The target is a MaoC-like domain-containing protein from Gammaproteobacteria, possibly a single domain of it. The site spans several strands and nearby loops, and the binder is a nanobody.

Target sequence: MSEQLCGQSDWFTISQEQINQFADVTKDHQYLHVDPERASKTPLGGTIAHGFLYLSLLPHLMLEALLEKIGQVTILNYGVNRLRFITPVRADSSIRLNWAVLSDQKKGEGRLLTIEVIIETQKGGKPAMMAEWLLYIVDE

Starting nanobody: QLQLVESGGGLVQAGGSMRLSCAASGSISNYYMGWHRQAPGKQRELVAAIVGFYIYYDDSVKGRFTISRDNTKNTVYLQMNSLKVEDTAVYYCARYDYFDDDRYYWGQGTQVTVSS

A model of the two together, with the target as the first chain:
């Protein structure tokens, strides 16, 4: 009966084109993100996605599945308690989100969800990112 | 000072099963917990890991090994089925603290020997 609110996304491929677009929007054109030839000569072996790019993908990777489980409620992005970028994500490689609700607490007239989020790569091992994501559910 | 103690290793015939346990002297909740192994003459390699809802298996053990944990007993398990001679190694339990001090804590290891 006790059902853990959790899920796993499909694999999502982060293309060099998406990285370049994110660089344009955020004004972060560090060569490690946007210059494949120069990046290939580093220990990384090629360009990598911005950490904030795959952090920003969390709503795309998670919200539809979450809303299917809790109903169509209004959710506000409230913040992040802690965040660590761990292993880099190479351009044109795939990530997958693993998430679990750690707590669901009354806050004001709504509720605050604390969600453990872990982004893995197809290579496996250490994840690309770990975080505690906070979502505020407006009173229903 | 965190201590990790592995148990459950030994000799087993190919095709057999074995369950390893790792008892921690402190909390394992919200930490990376992993099983690594080192075969003679090879480097230590990650076999399986669990943190939160994330579970990882090396391709060589997928479908045969299952990692699990009991947070109330501060214990991590590795169920090993359909064992192969190639699984022979010293198996180590590890905890990694991504948020606190960015280091591994290792157990002493337990020998698993799979005979043909």
């Amino acid at each position: 009966m006790s059902e853990q609110l959790c899920g796993q996304s499909d694999w999502f491929t982060i293309s060099q084109e998406q990285i370049n677009q994110f660089a344009d929007v955020t004004k972060d054109h560090q060569y490690l993100h946007v210059d494949p030839e120069r990046a290939s000569k580093t220990p990384l072996g090629g360009t990598i996605a911005h950490g904030f790019l795959y952090l920003s993908l969390l709503p795309h990777l998670m919200l539809e599945a979450l809303l299917e489980k809790i109903g169509q409620v209004t959710i506000l992005n409230y913040g992040v308690n802690r965040l660590r970028f761990i292993t880099p994500v190479r351009a044109d490689s795939s990530i997958r989100l693993n998430w679990a609700v750690l707590s669901d607490q009354k806050k004001g007239e709504g509720r605050l969800l604390t969600i453990e989020v872990i982004i893995e790569t197809q290579k496996g091992g250490k994840p690309a990112m770990m975080a505690e994501w906070l979502l505020y559910i407006v009173d229903e | 000072q965190l201590q990790l103690v592995e148990s459950g290793g030994g000799l087993v015939q190919a095709g057999g099963s074995m369950r390893l346990s790792c008892a921690a002297s402190g909390s394992i909740s919200n930490y990376y917990m992993g099983w690594h192994r080192q075969a003679p003459g090879k480097q230590r390699e990650l076999v399986a890991a669990i943190v939160g809802f994330y579970i990882y298996y090396d391709d060589s053990v997928k479908g045969r090994f299952t990692i699990s944990r009991d947070n109330t007993k501060n214990t991590v398990y590795l169920q090993m089925n359909s064992l192969k001679v190639e699984d022979t190694a010293v198996y180590y339990c590890a905890r990694y603290d991504y948020f606190d001090d960015d280091r591994y804590y290792w157990g002493q290891g337990t020998q698993v020997t799979v005979s043909s």

All structures and effects here come from computational predictions of the interface, not from measurements. Numbering is sequential along each chain rather than by an antibody scheme, and mutations are always in the binder.

## Mutant 1

Binder N30 grazes target E116, F53 rests against target C6 and A100, and Y104 against target K126. What do N30D, F53L and Y104L do together?

Result: Predicted affinity is lower. No reliable binding arrangement emerges, and no single mutation can be blamed.

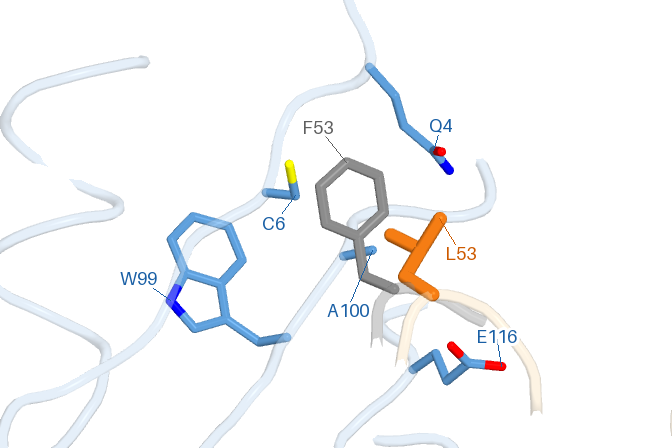
F53L near target C6 and A100, with the old side chain gray, the new one orange and target residues blue. Here and below, any dashes link polar atoms that lie close in one sampled model; the discussion ignores those that don't recur across predictions.

## Mutant 2

In CDR2, V51 touches target I118 and M130. How does V51L fare?

Result: Predicted affinity is about the same, so valine stays. Leucine keeps both hydrophobic partners, suggesting room for a slightly larger side chain. Binder Y32 gains contacts with target G125 and P127, without evident benefit.

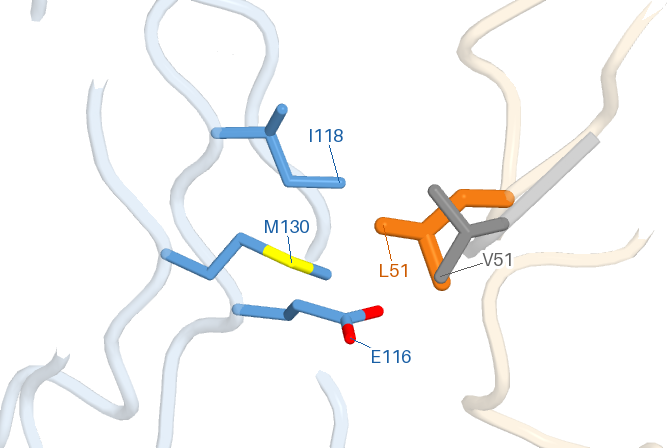
V51L beside target I118 and M130.

## Mutant 3

What happens when F53V removes the CDR2 ring lying against target C6 and A100?

Result: A predicted gain makes this the best design so far. V53 contacts target N98, W99 and A100 and makes a backbone hydrogen bond to E116. The smaller side chain may let the loop settle against the strands.

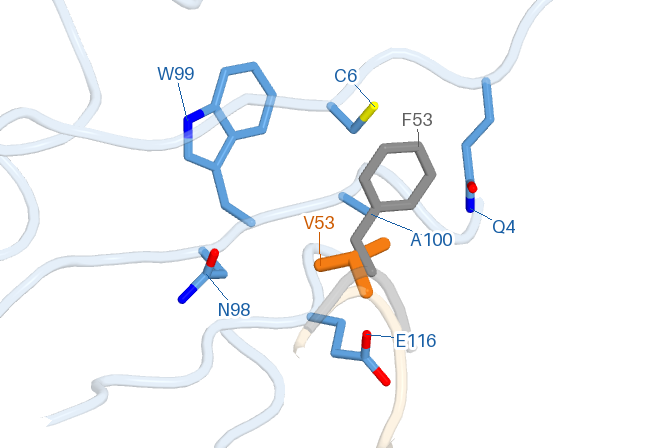
F53V among target C6, N98, W99, A100 and E116.

## Mutant 4

In CDR2, Y54 lies against target I118 and E120 and hydrogen-bonds to the G125 backbone, while Y56 covers target G124 and G125. What follows from Y54N with Y56N?

Result: The predicted loss is large, and the binder cannot be placed reliably. Short, polar asparagines probably cannot replace the rings' broad surfaces.

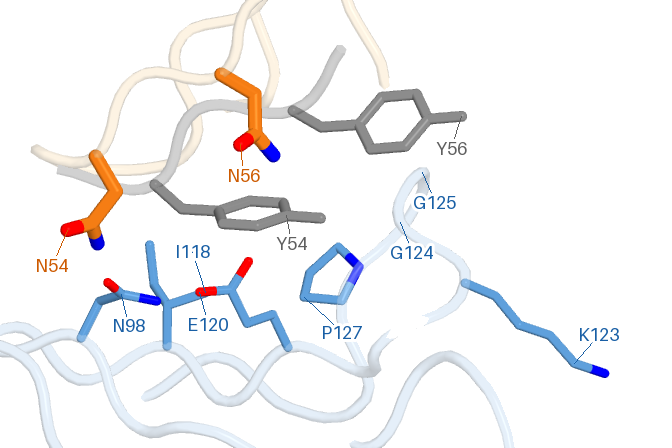
Y54N and Y56N near target I118, E120, G124 and G125.

## Mutant 5

Y54R puts a positive charge where tyrosine meets target I118 and the acidic E120. How does the calculation respond?

Result: The mutation is strongly disfavored, with no dependable model of the complex. Any attraction to E120 apparently cannot compensate for the lost ring.

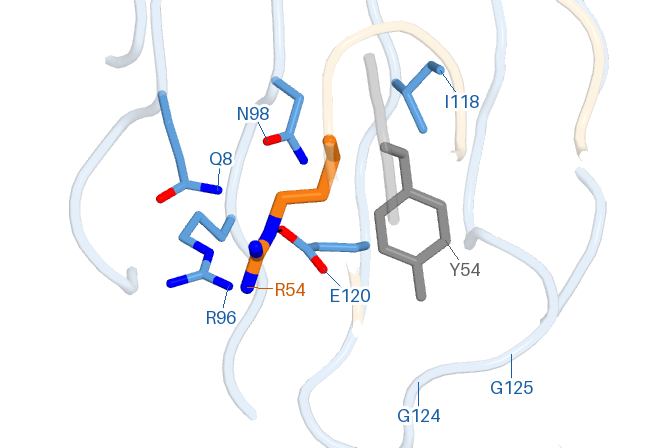
Y54R near target I118, E120 and G125.

## Mutant 6

Y32 in CDR1 has no stable partner. Y98 in CDR3 touches target I86, K126, P127 and M130, with a backbone hydrogen bond to R84. What do Y32E and Y98W do?

Result: Predicted affinity is higher, and both are carried forward. W98 keeps those contacts except P127, which binder Y54 now touches, while E32 has no stable partner. Binder Y56 gains target K126 as Y104 loses it. These shifts do not clearly explain the gain.

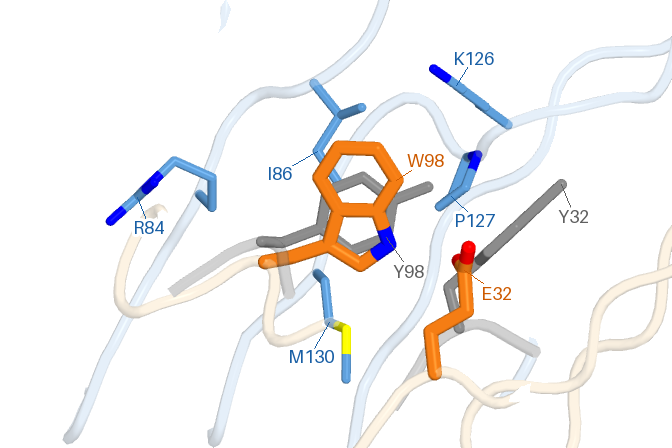
Y98W and Y32E with target R84, I86, K126 and M130.

## Mutant 7

Binder Y56 now lies on target G125 and K126. F99 in CDR3 touches target R82, L83, R84 and M130. How do Y56V and F99W fare?

Result: They are predicted to weaken binding greatly, despite a new salt bridge from binder D102 to target R84. V56 only brushes G125, and W99 keeps its packing but loses a backbone hydrogen bond to R84. Either could be responsible.

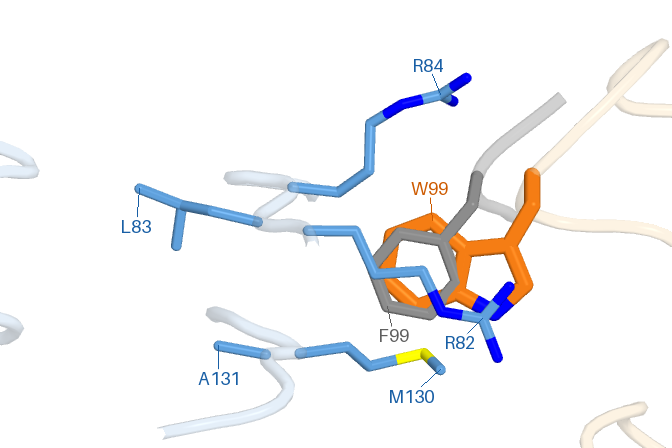
F99W beside target R82, L83, R84 and M130.

## Mutant 8

Binder Y54 contacts target I118, E120, P127 and the G125 backbone. What does a different ring, through Y54H, do?

Result: Predicted affinity is much lower. Histidine keeps the same partners and hydrogen bond, so the contacts leave this unexplained. Its smaller, more polar ring may cover the patch less well.

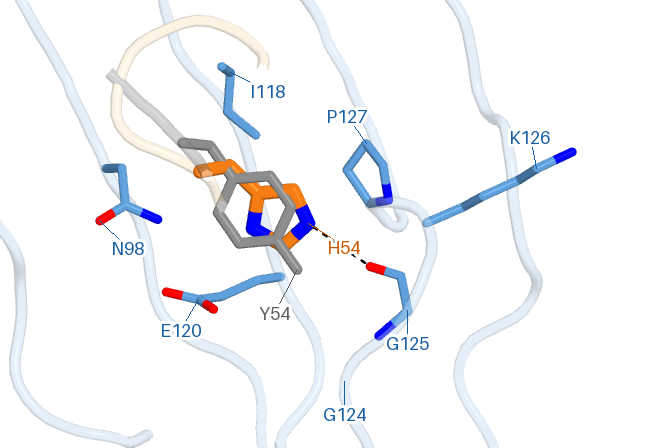
Y54H among target I118, E120, G125 and P127.

## Mutant 9

What if Y56G removes the side chain resting on target G125 and K126?

Result: A large predicted loss follows. Glycine scarcely reaches G125 and may loosen the loop. Binder E32 and Y104 form polar links to target K126, apparently too little to compensate.

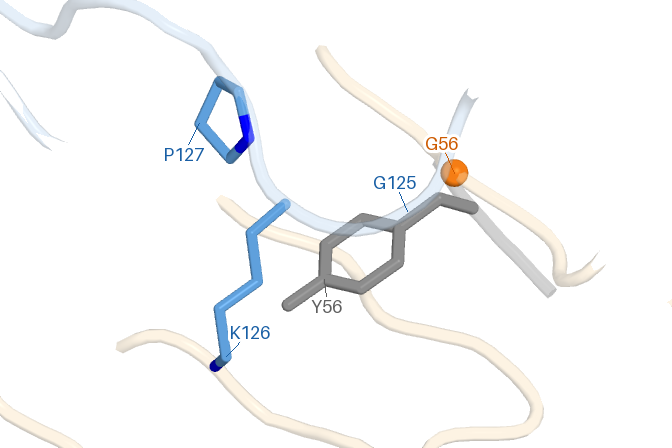
Y56G near target G125 and K126.

## Mutant 10

In the best design so far, V51 sits against target M130. What is the effect of V51F?

Result: The calculation disfavors it. F51 reaches target I118 as well as M130, but binder V53 loses target N98, suggesting that the bulky ring displaces its own loop.

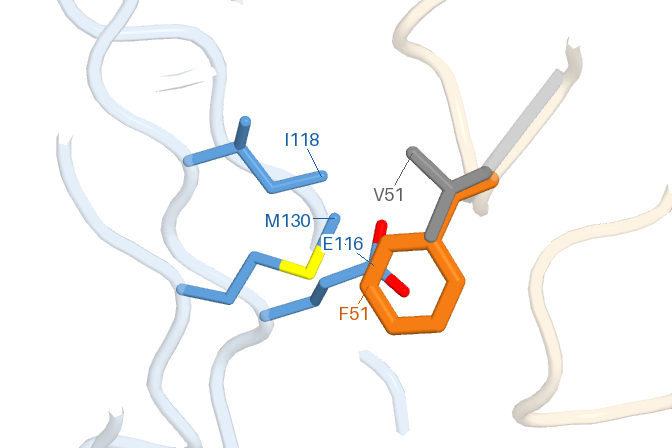
V51F beside target I118 and M130.

## Mutant 11

Binder G52 skims target E116 and I118, Y54 bridges target I118 and the G125 loop, and F99 covers target R82 to R84 and M130. What do G52A, Y54T and F99P do?

Result: Predicted affinity is lower. The binder shifts, with A52 and T54 hydrogen-bonding to target E116 and P99 retaining only target R82 and R84. Binder Y56 leaves its target loop, a cost the new bonds may not repay.

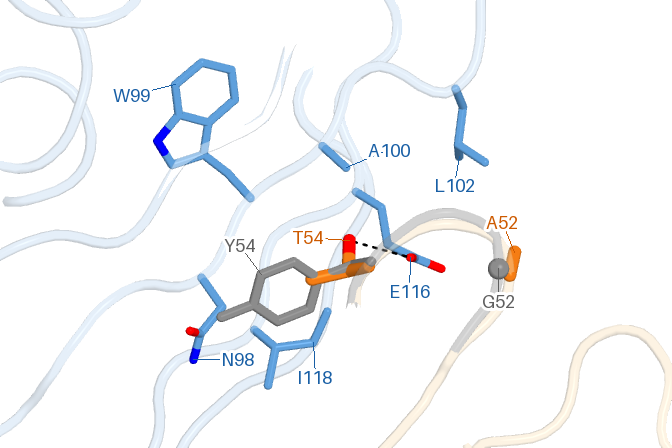
Y54T and G52A near target N98, E116 and I118, with the old binder overlaid on the new pose.

## Mutant 12

Binder N30 brushes target R82, V51 meets target M130, and G52 skims target E116 and I118. How do N30H, V51L and G52V fare?

Result: The predicted loss is large, although H30 reaches target L102, L51 adds target I118, and V52 presses on target E116. Since V51L was tolerated earlier, suspicion falls on the others, perhaps on valine crowding the glycine position.

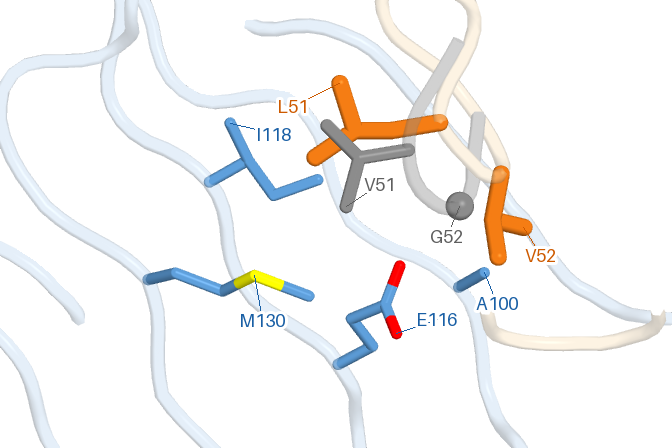
V51L and G52V near target E116, I118 and M130.

## Mutant 13

F99D places an acid where phenylalanine touches target R82, L83, R84 and M130. What is the outcome?

Result: It is predicted to weaken binding. D99 forms a salt bridge with R82 but gives up the ring's packing and the backbone hydrogen bond to R84, which seem to matter more than charge pairing.

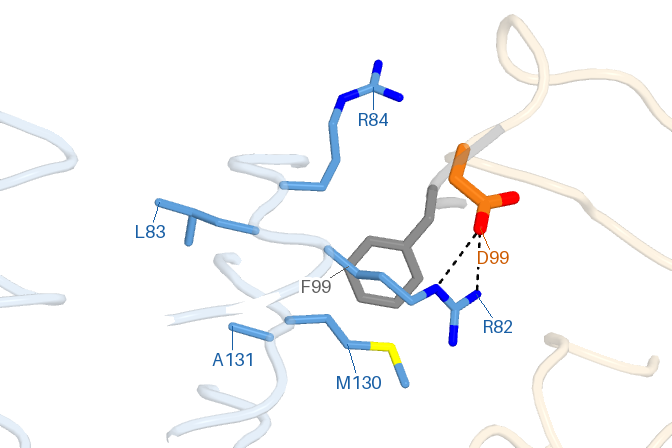
F99D near target R82, L83, R84 and M130.

## Mutant 14

With binder N30 just reaching target R82 and V51 against target M130, what do N30K and V51I change?

Result: Predicted affinity hardly moves, and the pair is not kept. K30 only grazes target R82 and E132. I51 touches target I118 and M130, as leucine did.

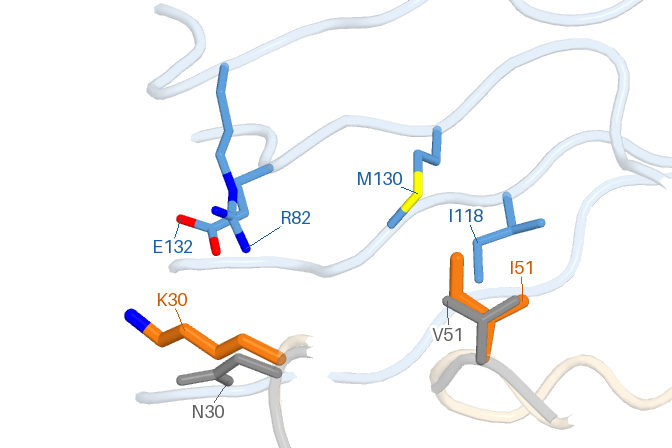
V51I and N30K with target R82, I118, M130 and E132.

## Mutant 15

Y56T keeps a hydroxyl at the position contacting target G125 and K126. How does it fare?

Result: Predicted affinity is far lower, and the binder's placement becomes uncertain. As with asparagine, valine and glycine here, the missing ring is the likely cause.

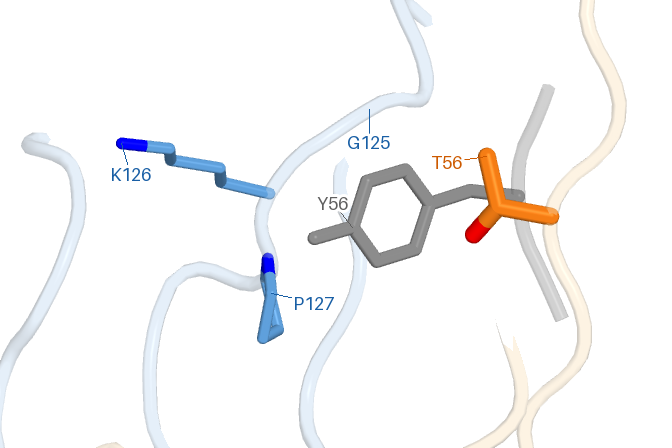
Y56T near target G125 and K126.

## Mutant 16

Binder N30 brushes target R82, W98 contacts target R84, I86, K126 and M130, and R103 in CDR3 has no stable partner. What do N30K, W98Y and R103K do?

Result: The predicted gain is large, and all are kept. Y98 trades target M130 for P127, K30 skims target R82 and M130, and K103 stays unengaged. Target K126 gains a salt bridge from binder E32 and a hydrogen bond from Y104. These links may help when the aromatic contacts remain intact, but no mutation can be credited alone.

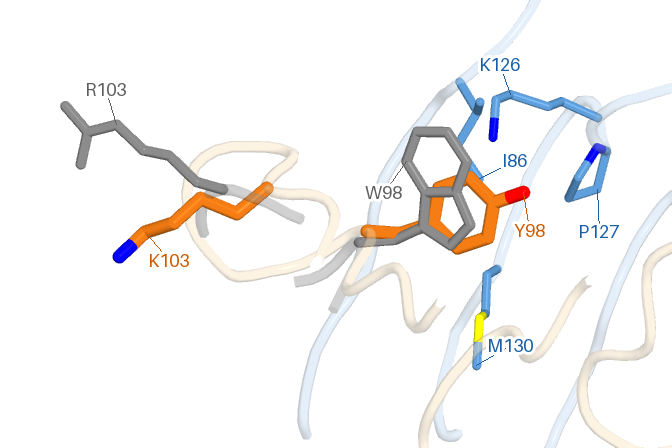
W98Y and R103K with target I86, K126, P127 and M130.

## What this target wants

Mutant 16 is the best design overall. It differs from the start by N30K, Y32E, F53V and R103K, and its predicted affinity is far higher.

Final nanobody: QLQLVESGGGLVQAGGSMRLSCAASGSISKYEMGWHRQAPGKQRELVAAIVGVYIYYDDSVKGRFTISRDNTKNTVYLQMNSLKVEDTAVYYCARYDYFDDDKYYWGQGTQVTVSS

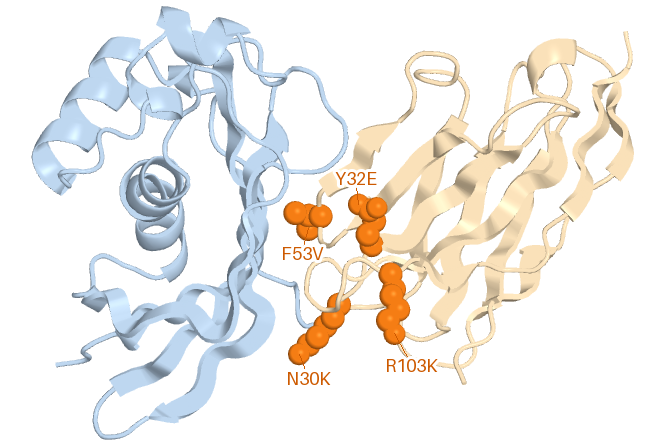
The final complex, target pale blue and binder pale orange, with side chains that differ from the start as orange spheres.

The predictions favor an aromatic interface. Binder Y54 spans target I118, E120 and P127 and hydrogen-bonds to the G125 backbone, while Y56 covers target G125 and K126. In CDR3, an aromatic residue at 98 meets target I86, F99 covers target R82 to R84 and M130, and both make backbone hydrogen bonds to R84.

Around these rings, the calculation prefers valine to phenylalanine at binder position 53 and accepts valine, leucine or isoleucine at 51. The best design also pairs binder E32 and Y104 with target K126. The predictions argue against replacing Y54 or Y56, placing a ring at 51, or trading F99 for an acid, and, less certainly, against enlarging G52.